# Mutating a nanobody against an AsnC family regulator

The target was an AsnC family transcriptional regulator from Sphingomonadaceae, possibly a single domain of it: MMQRFFIFVQAATGKASELGVAIAKSRISYIKDISSISGKWDLLLRVEIDGRRDVSQDVISQLFRFPNIVKTKTVVAYAVYDPADYTLEDDFD

The starting binder was this nanobody, numbered sequentially along the chain: QVQLQESGGGLVQAGESLRLSCAASGGTLSAYIMGWFRQAPGKEREFVASIIVSKGTPYAMDFVKGRFTISRDNSKNTLYLQMNSLKPEDTAVYYCAAIVAIGGFGGTVNYAYWGQGTQVTVSS

Here is the predicted structure of the unmutated complex.
């Protein structure tokens, strides 16, 4: 069963784009996409990992190998409401 | 707020060994995933190794695999980097960092904390 995490990242001043590219180039398999975002955080990472064990600490520790990360905030997504998973009556015609 | 102080750097010959220490105050190492980074002249700071202090689970980059060992002594609140078979390419300022607070997945903010660095110079 896959678990989803969202990680908000604040980069060192002026380093947000460089940090986003560096994380993308690292090919960390559990990082499914990386977005630049508005507000007080610079990047939003969508992470999907196997939830059968405490792998999240081991896997997420690789994220902090990037020295331009100032702070992070990690939230767990417990449910996914994908519109494609819900069938409307007229979709059967 | 954790404060970190590195020590144990110096000048050594290629092939020799050196052990770096990182003493923590104002916080407990076991509350963190800890790491070592290095920065050579004219280069960006790069990751070397990390450890989940509470578990003792280490991770090291391939370029130091088999030569460097990260460890900790919780009774002394101290992180170590044992560096063996040193090469001139290992010359850098080495930094200790407290990277991720254990239990930081509940929406709390995790700050990265850094030491001041210790110089390692490996002569050929």
């Amino acid at each position: 069963m896959m678990q989803r995490f969202f990680i908000f990242v604040q980069a060192a001043t002026g380093k947000a784009s460089e940090l986003g590219v560096a994380i993308a180039k690292s090919r960390i398999s559990y990082i499914k996409d990386i977005s630049s975002i508005s507000g007080k955080w610079d990047l939003l990472l969508r992470v999907e990992i196997d939830g059968r064990r405490d792998v999240s600490q081991d896997v997420i520790s690789q994220l902090f190998r990037f020295p331009n990360i100032v702070k992070t905030k990690t939230v767990v997504a417990y449910a996914v409401y994908d519109p494609a998973d819900y069938t409307l009556e007229d979709d059967f015609d | 707020q954790v404060q970190l102080q590195e020590s144990g750097g110096g000048l050594v010959q290629a092939g020799e060994s050196l052990r770096l220490s990182c003493a923590a105050s104002g916080g407990t190492l076991s509350a963190y995933i800890m790491g070592w980074f290095r920065q050579a002249p004219g280069k960006e700071r790069e990751f070397v190794a990390s450890i989940i202090v509470s578990k003792g689970t280490p991770y090291a980059m391939d370029f130091v695999k088999g030569r460097f060992t990260i460890s900790r002594d919780n009774s002394k609140n101290t992180l170590y980097l044992q560096m063996n078979s040193l090469k001139p390419e290992d010359t850098a300022v080495y930094y200790c960092a407290a990277i991720v607070a254990i239990g930081g997945f509940g929406g709390t903010v995790n700050y990265a904390y850094w030491g001041q660095g210790t110089q390692v110079t490996v002569s050929s």

Every structure and binding outcome here was computed, and none was measured.

1. The first design combined p.Gly104Phe and p.Phe105Leu in the nanobody's CDR3. Gly104 had grazed the target's Thr74, while Phe105 had rested against its Ser56, Gln57, Ile60 and Thr74. The modelled interaction got much weaker than that of the starting design, our first incumbent. No reliable pose emerged, so I can only suggest that moving the ring to a flexible glycine position disturbed the loop.

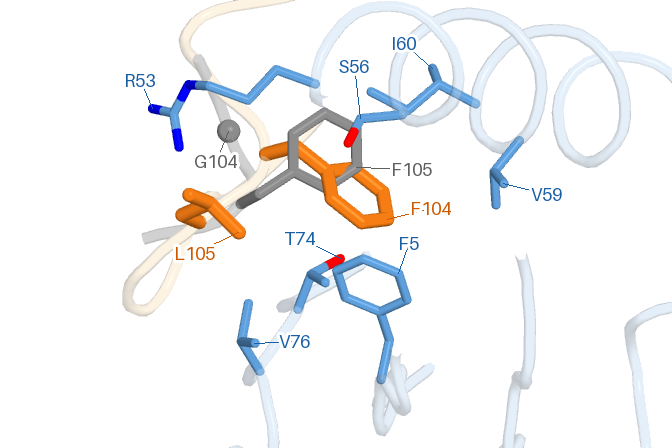
Mutations p.Phe105Leu and p.Gly104Phe near target Ser56, Ile60 and Thr74, with old side chains gray, new ones orange and target residues blue. In every panel, a dashed line is a polar contact in that particular model; the text counts only contacts that most of the models share.

2. Next came p.Ile99Ala, p.Phe105Gly and p.Asn110His, all in CDR3. Ile99 had touched target Phe64, Phe105 had covered the patch around target Ile60, and Asn110 had made a backbone hydrogen bond with target Thr72. The set was predicted to be very harmful. The binder could not be placed with confidence, perhaps because so much hydrophobic surface went at once.

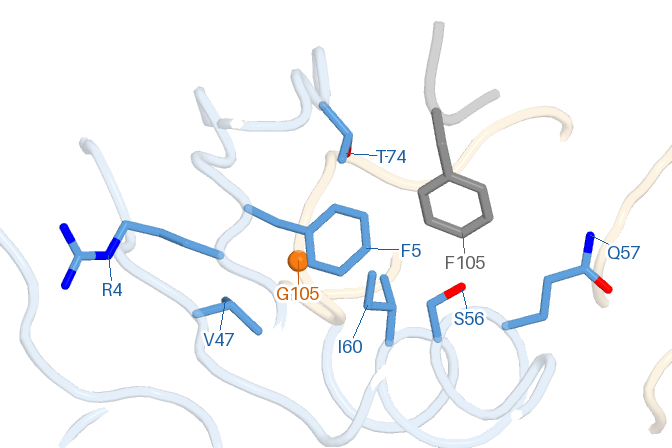
Mutation p.Phe105Gly, laid onto the incumbent's pose, near target Ser56, Gln57, Ile60 and Thr74.

3. With p.Val100Phe and p.Gly104Lys, CDR3 changed at a valine that had met target Phe64 and at the glycine beside target Thr74. The modelled interaction weakened sharply. The pose was uncertain, and either larger side chain might have crowded the loop.

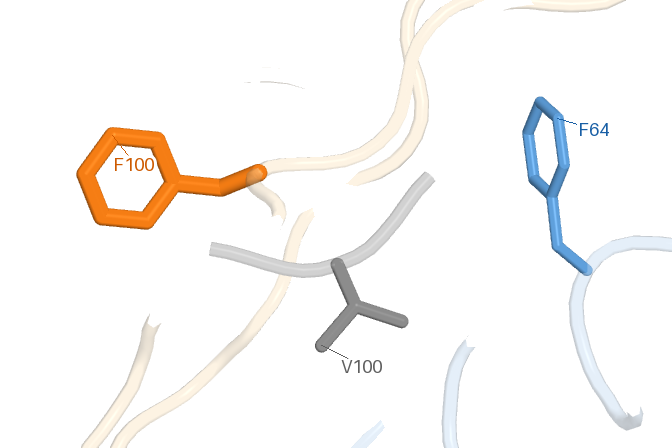
Mutation p.Val100Phe beside target Phe64.

4. Mutations p.Ile99Thr and p.Gly107Asp replaced the isoleucine against target Phe64 and a CDR3 glycine whose backbone had bonded to target Thr74. They were predicted to do great harm, and no dependable pose remained. Threonine may have suited the aromatic neighbor poorly, or aspartate may have restricted the backbone.

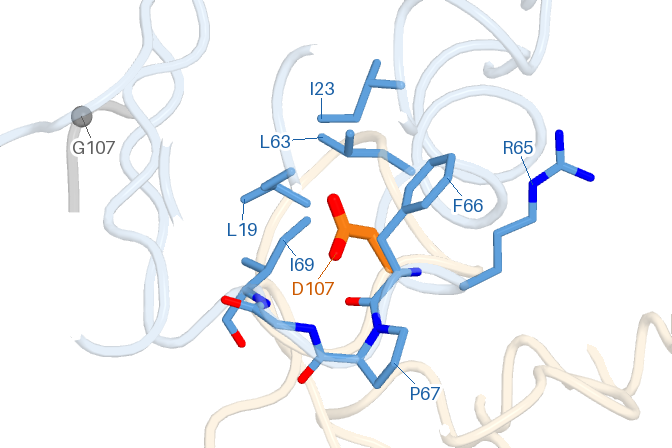
Mutation p.Gly107Asp, laid onto the incumbent's pose, with target Leu63, Arg65, Phe66 and Pro67.

5. This design carried p.Val100Ala, p.Gly104Pro and p.Phe105His. The old residues had touched target Phe64, brushed Thr74 and covered the Ile60 patch, respectively. The modelled interaction became far weaker, with no trustworthy placement. Proline could have stiffened CDR3 in an unsuitable shape, although the companion mutations also reduced its hydrophobic surface.

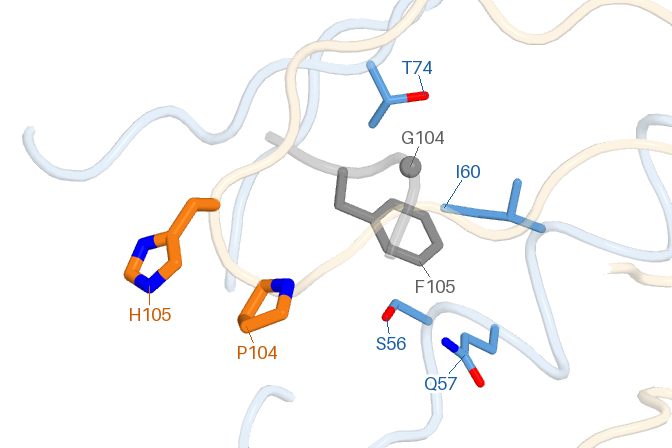
Mutations p.Phe105His and p.Gly104Pro, laid onto the incumbent's pose, near target Ser56, Gln57, Ile60 and Thr74.

6. In CDR2, p.Lys55His replaced a lysine that had formed a salt bridge with target Asp54, while p.Val100Met lengthened a CDR3 contact with target Phe64. The pair was predicted to be strongly harmful. Without a credible pose, the cause stayed unclear.

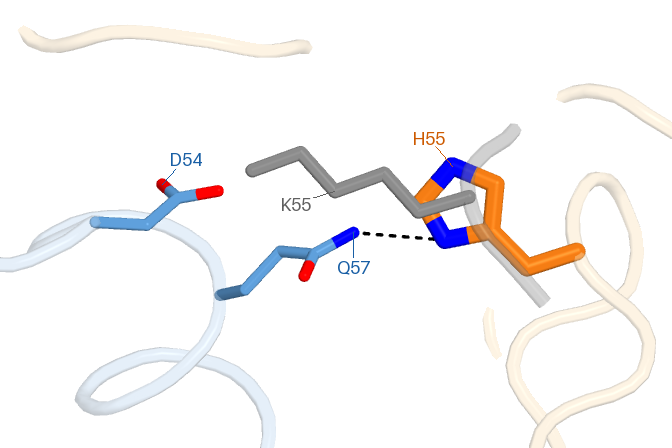
Mutation p.Lys55His near target Asp54 and Gln57.

7. Then came p.Ser50Glu, p.Gly107Gln and p.Thr108Ala. Ser50 in CDR2 had lacked a consistent contact, Gly107 had bonded to the backbone of target Thr74, and Thr108 had skimmed the target strand from Thr72 to Thr74. The modelled interaction got much weaker, and the placement was again unreliable. A charge near the interface or the loss of glycine's flexibility might have been responsible.

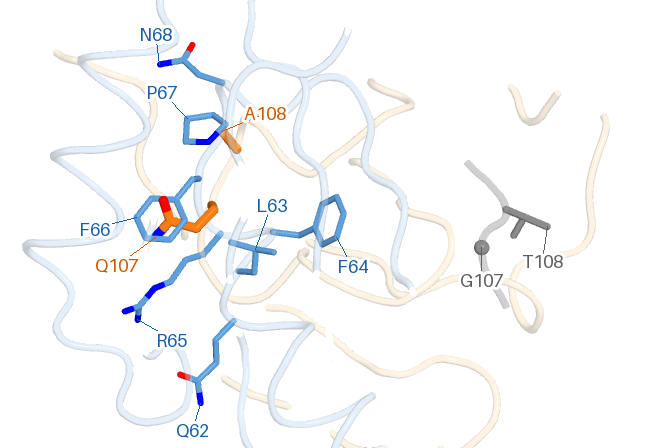
Mutations p.Gly107Gln and p.Thr108Ala, laid onto the incumbent's pose, with target Phe64, Arg65 and Pro67.

8. Mutations p.Lys55Ser and p.Asn110His altered the lysine paired with target Asp54 and the asparagine whose backbone had bonded to target Thr72. The modelled interaction got much stronger, and this design became the incumbent. Ser55 made no lasting contact, whereas His110 kept the backbone bond and reached target Ile60. The pose shifted: binder Ile33 also met Ile60, Thr108 bonded to the backbone of target Thr74, and Val109 met target Lys73. Binder Val100 left target Phe64, and Phe105 left target Ser56 and Ile60. A better fit along the strand seemed plausible, but neither mutation could take sole credit, and His110 had not rescued design 2.

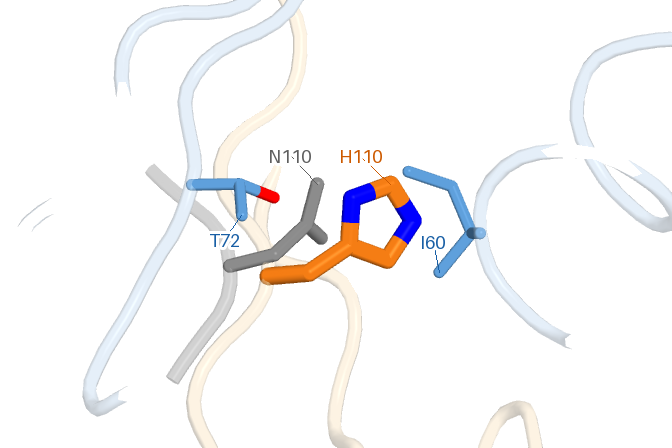
Mutation p.Asn110His beside target Ile60 and Thr72.

9. Mutation p.Ile33Thr changed a CDR1 residue lying on target Ile60 and Ser61, and p.His110Phe replaced the histidine contacting target Ile60 and Thr72. Together they were predicted to be very harmful. No convincing pose survived. Both had altered the packing around Ile60, which may have been sensitive to shape as well as hydrophobicity.

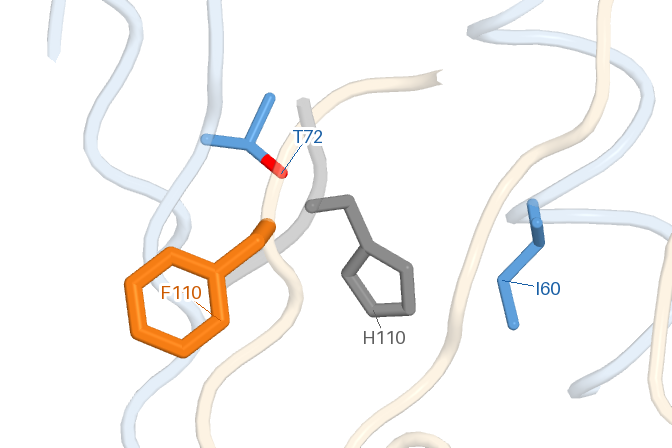
Mutation p.His110Phe beside target Ile60 and Thr72.

10. The next design paired p.Ile33Tyr with p.Ser54Lys. Ile33 had touched target Ile60 and Ser61, and Ser54 in CDR2 had hydrogen-bonded to target Gln57. The modelled interaction got weaker. Tyr33 kept Ser61 and reached target Phe64 but left Ile60, while Lys54 found no regular partner. The new aromatic contact apparently did not offset those losses.

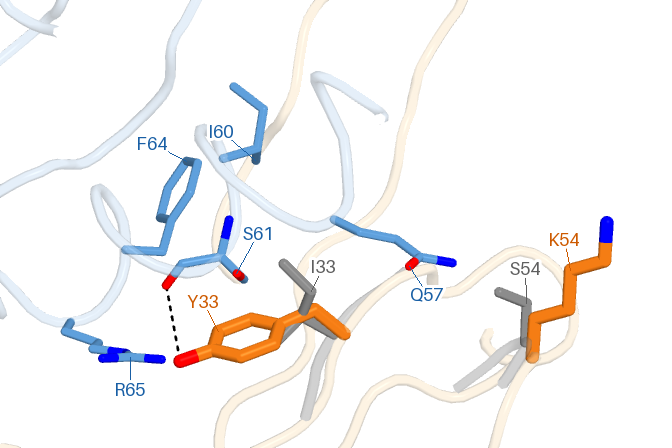
Mutations p.Ile33Tyr and p.Ser54Lys near target Gln57, Ile60, Ser61 and Phe64.

11. In CDR3 we had p.Ala97Ile, p.Ile99Leu and p.Phe105Gly. Ala97 had made no consistent contact, Ile99 had met target Phe64, and Phe105 by now only grazed target Lys73. The prediction was of substantial harm. Yet Ile97 and Leu99 both touched Phe64, Leu99 also reached target Ile60, and Gly105 gave up little. These contacts did not explain the result, though strain at the loop's base was possible.

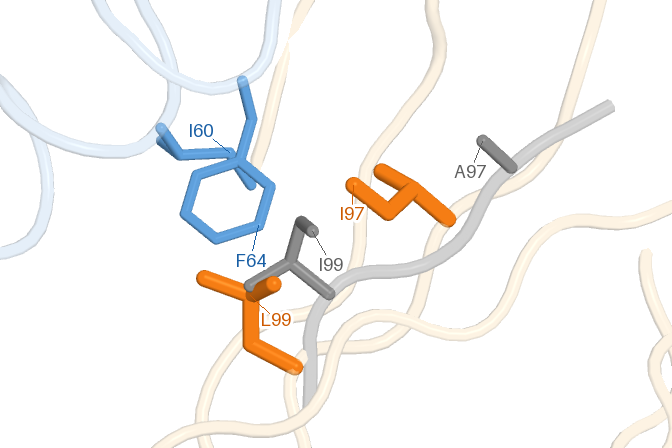
Mutations p.Ile99Leu and p.Ala97Ile near target Ile60 and Phe64.

12. Mutation p.Ile52Tyr enlarged a CDR2 residue resting on target Gln57, and p.His110Thr shortened the one contacting target Ile60 and Thr72. The modelled interaction weakened greatly. Tyr52 bonded to the Gln57 backbone and touched target Ser61, while binder Phe47 and Ser50 gained target Phe64. Thr110 kept its backbone bond and added a hydrogen bond to Thr72, but lost Ile60. That packing may have mattered more than the added polar bonds, which must compete with water.

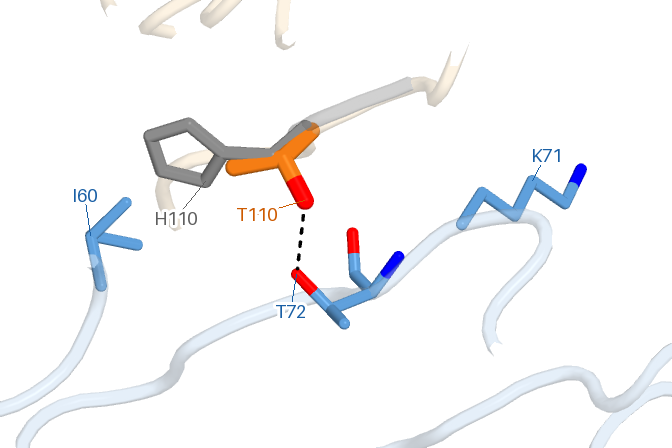
Mutation p.His110Thr near target Ile60, Lys71 and Thr72.

13. Here p.Ile52Leu accompanied p.Val109Pro, at positions that had touched target Gln57 and Lys73, respectively. The combination was predicted to be highly harmful. Leu52 retained Gln57, but Pro109 merely brushed target Thr72. The backbone bond to target Thr74 passed from binder Thr108 to Gly107, and His110 lost target Ile60, although binder Phe47 and Ser50 gained target Phe64. Proline probably distorted the segment paired with the target's strand.

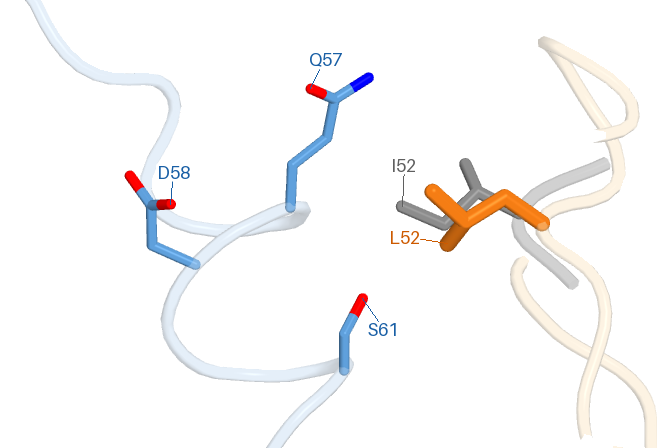
Mutation p.Ile52Leu near target Gln57, Asp58 and Ser61.

14. This design introduced p.Ser50Phe, p.Gly106Ala and p.Tyr111Trp. Ser50 had lacked a regular partner, Gly106 had skimmed target Lys73 through Val75, and Tyr111 had lain against target Lys71. The modelled interaction got far weaker. In a shifted pose, Phe50 met target Phe64 and Arg65, Trp111 moved to Phe64, and Ala106 stayed marginal. Binder Phe105 and Thr108 found new contacts, but Ile33 lost target Ile60, and framework Phe37 lost target Arg65 and Pro67. The bulky rings may have displaced the established packing.

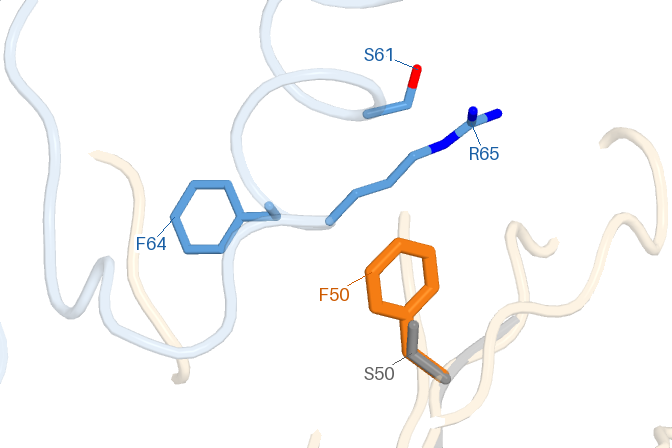
Mutation p.Ser50Phe near target Ser61, Phe64 and Arg65, with the old binder laid onto the new pose.

15. Mutations p.Tyr59Leu and p.Gly107Met replaced a CDR2 tyrosine against target Arg65 and a glycine now only grazing target Lys73 and Thr74. They were predicted to be harmful. Leu59 no longer held Arg65, and Met107 touched little more than glycine had. Losing an aromatic face beside arginine was a plausible cost.

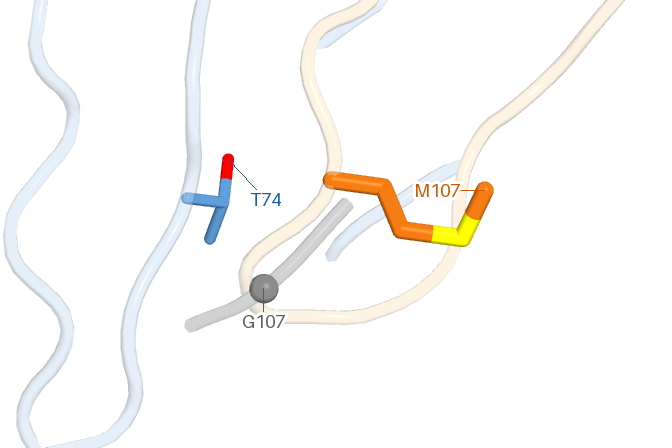
Mutation p.Gly107Met beside target Thr74.

16. Next, p.Tyr32Ala and p.Phe105Gly each removed a ring. Tyr32 in CDR1 had hydrogen-bonded to target Ser56 and leaned on its Gln57 and Ile60, while Phe105 had brushed target Lys73. The modelled interaction got stronger, making this the incumbent. Neither new residue kept a consistent contact, so the contacts did not account for the gain. Relief of crowding was possible, but Gly105 had also appeared in designs 2 and 11 and was evidently no guarantee of improvement.

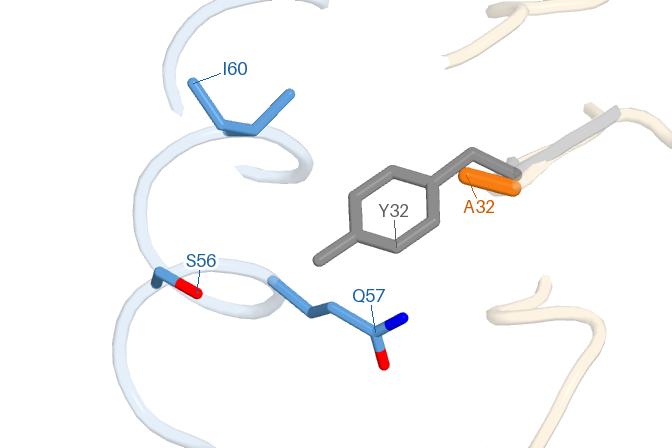
Mutation p.Tyr32Ala near target Ser56, Gln57 and Ile60.

17. Mutations p.Thr108Ile, p.Tyr111Glu and p.Ala112Arg lay along the strand-pairing part of CDR3. Thr108 had bonded to the backbone of target Thr74, Tyr111 had touched target Lys71, and Ala112 had met target Phe64 and bonded to the Val70 backbone. The set was predicted to be helpful and became the incumbent. All those contacts persisted, and Arg112 added hydrogen bonds to the backbone of target Phe64, Phe66 and Ile69. Binder Ile33, Phe37 and Phe47 gained Phe64, while His110 lost it and Ile33 left target Ile60. Arginine plausibly engaged carbonyls exposed at the helix's end, though its contribution was not isolated.

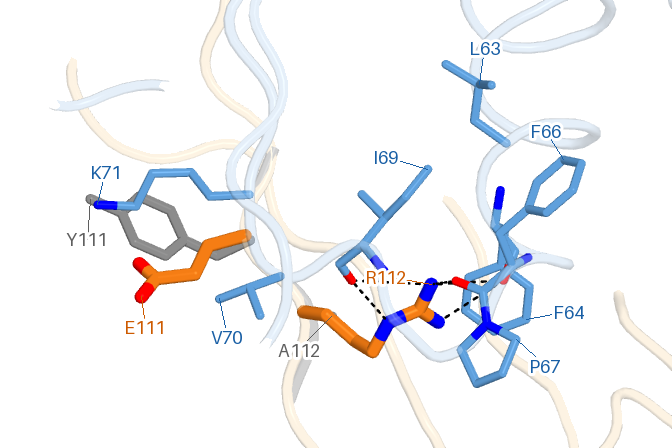
Mutations p.Ala112Arg and p.Tyr111Glu near target Phe64, Phe66, Ile69, Val70 and Lys71.

The best design overall carried the mutations of designs 8, 16 and 17, with a confidently modelled interface and a far stronger predicted interaction than the start: QVQLQESGGGLVQAGESLRLSCAASGGTLSAAIMGWFRQAPGKEREFVASIIVSSGTPYAMDFVKGRFTISRDNSKNTLYLQMNSLKPEDTAVYYCAAIVAIGGGGGIVHERYWGQGTQVTVSS

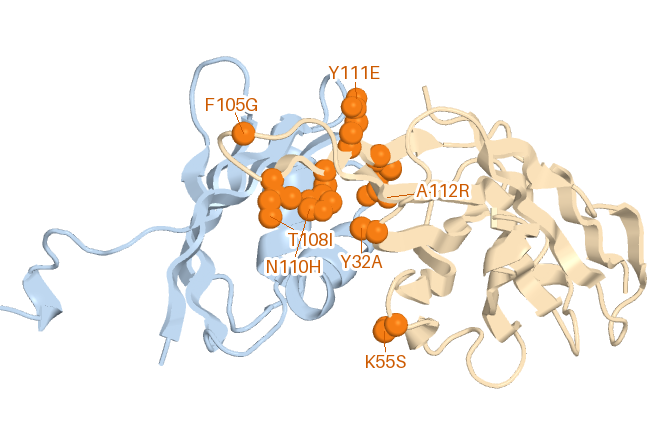
The final complex, with the target pale blue, the binder pale orange and side chains that differ from the start as orange spheres.

So what did this target want? The predictions favored a CDR3 running along its strand, with binder positions 108, 110 and 112 making backbone bonds to target Thr74, Thr72 and Val70. On that scaffold they favored histidine at 110 against target Ile60 and arginine at 112 reaching the helix's end and the following loop.

They also favored a largely hydrophobic cradle for target Phe64, formed by binder Ile33, Phe37, Phe47 and Ile99, with small residues at 50 and 97. Binder Ile52 lay against target Gln57 and Ser61, aromatic Tyr59 against target Arg65, and framework Arg45 and Trp114 against target Pro67. Framework Glu44 formed a salt bridge with target Lys15, though it sat near the like charge of target Glu18. Small residues sufficed at binder positions 32, 55 and 105.

The predictions disfavored designs that put proline into CDR3, replaced its glycines at 104, 106 or 107, added bulk around target Phe64, or gave up His110's contact with target Ile60. Because mutations always came in groups, these were preferences for combinations, and extra contacts alone did not ensure stronger predicted binding.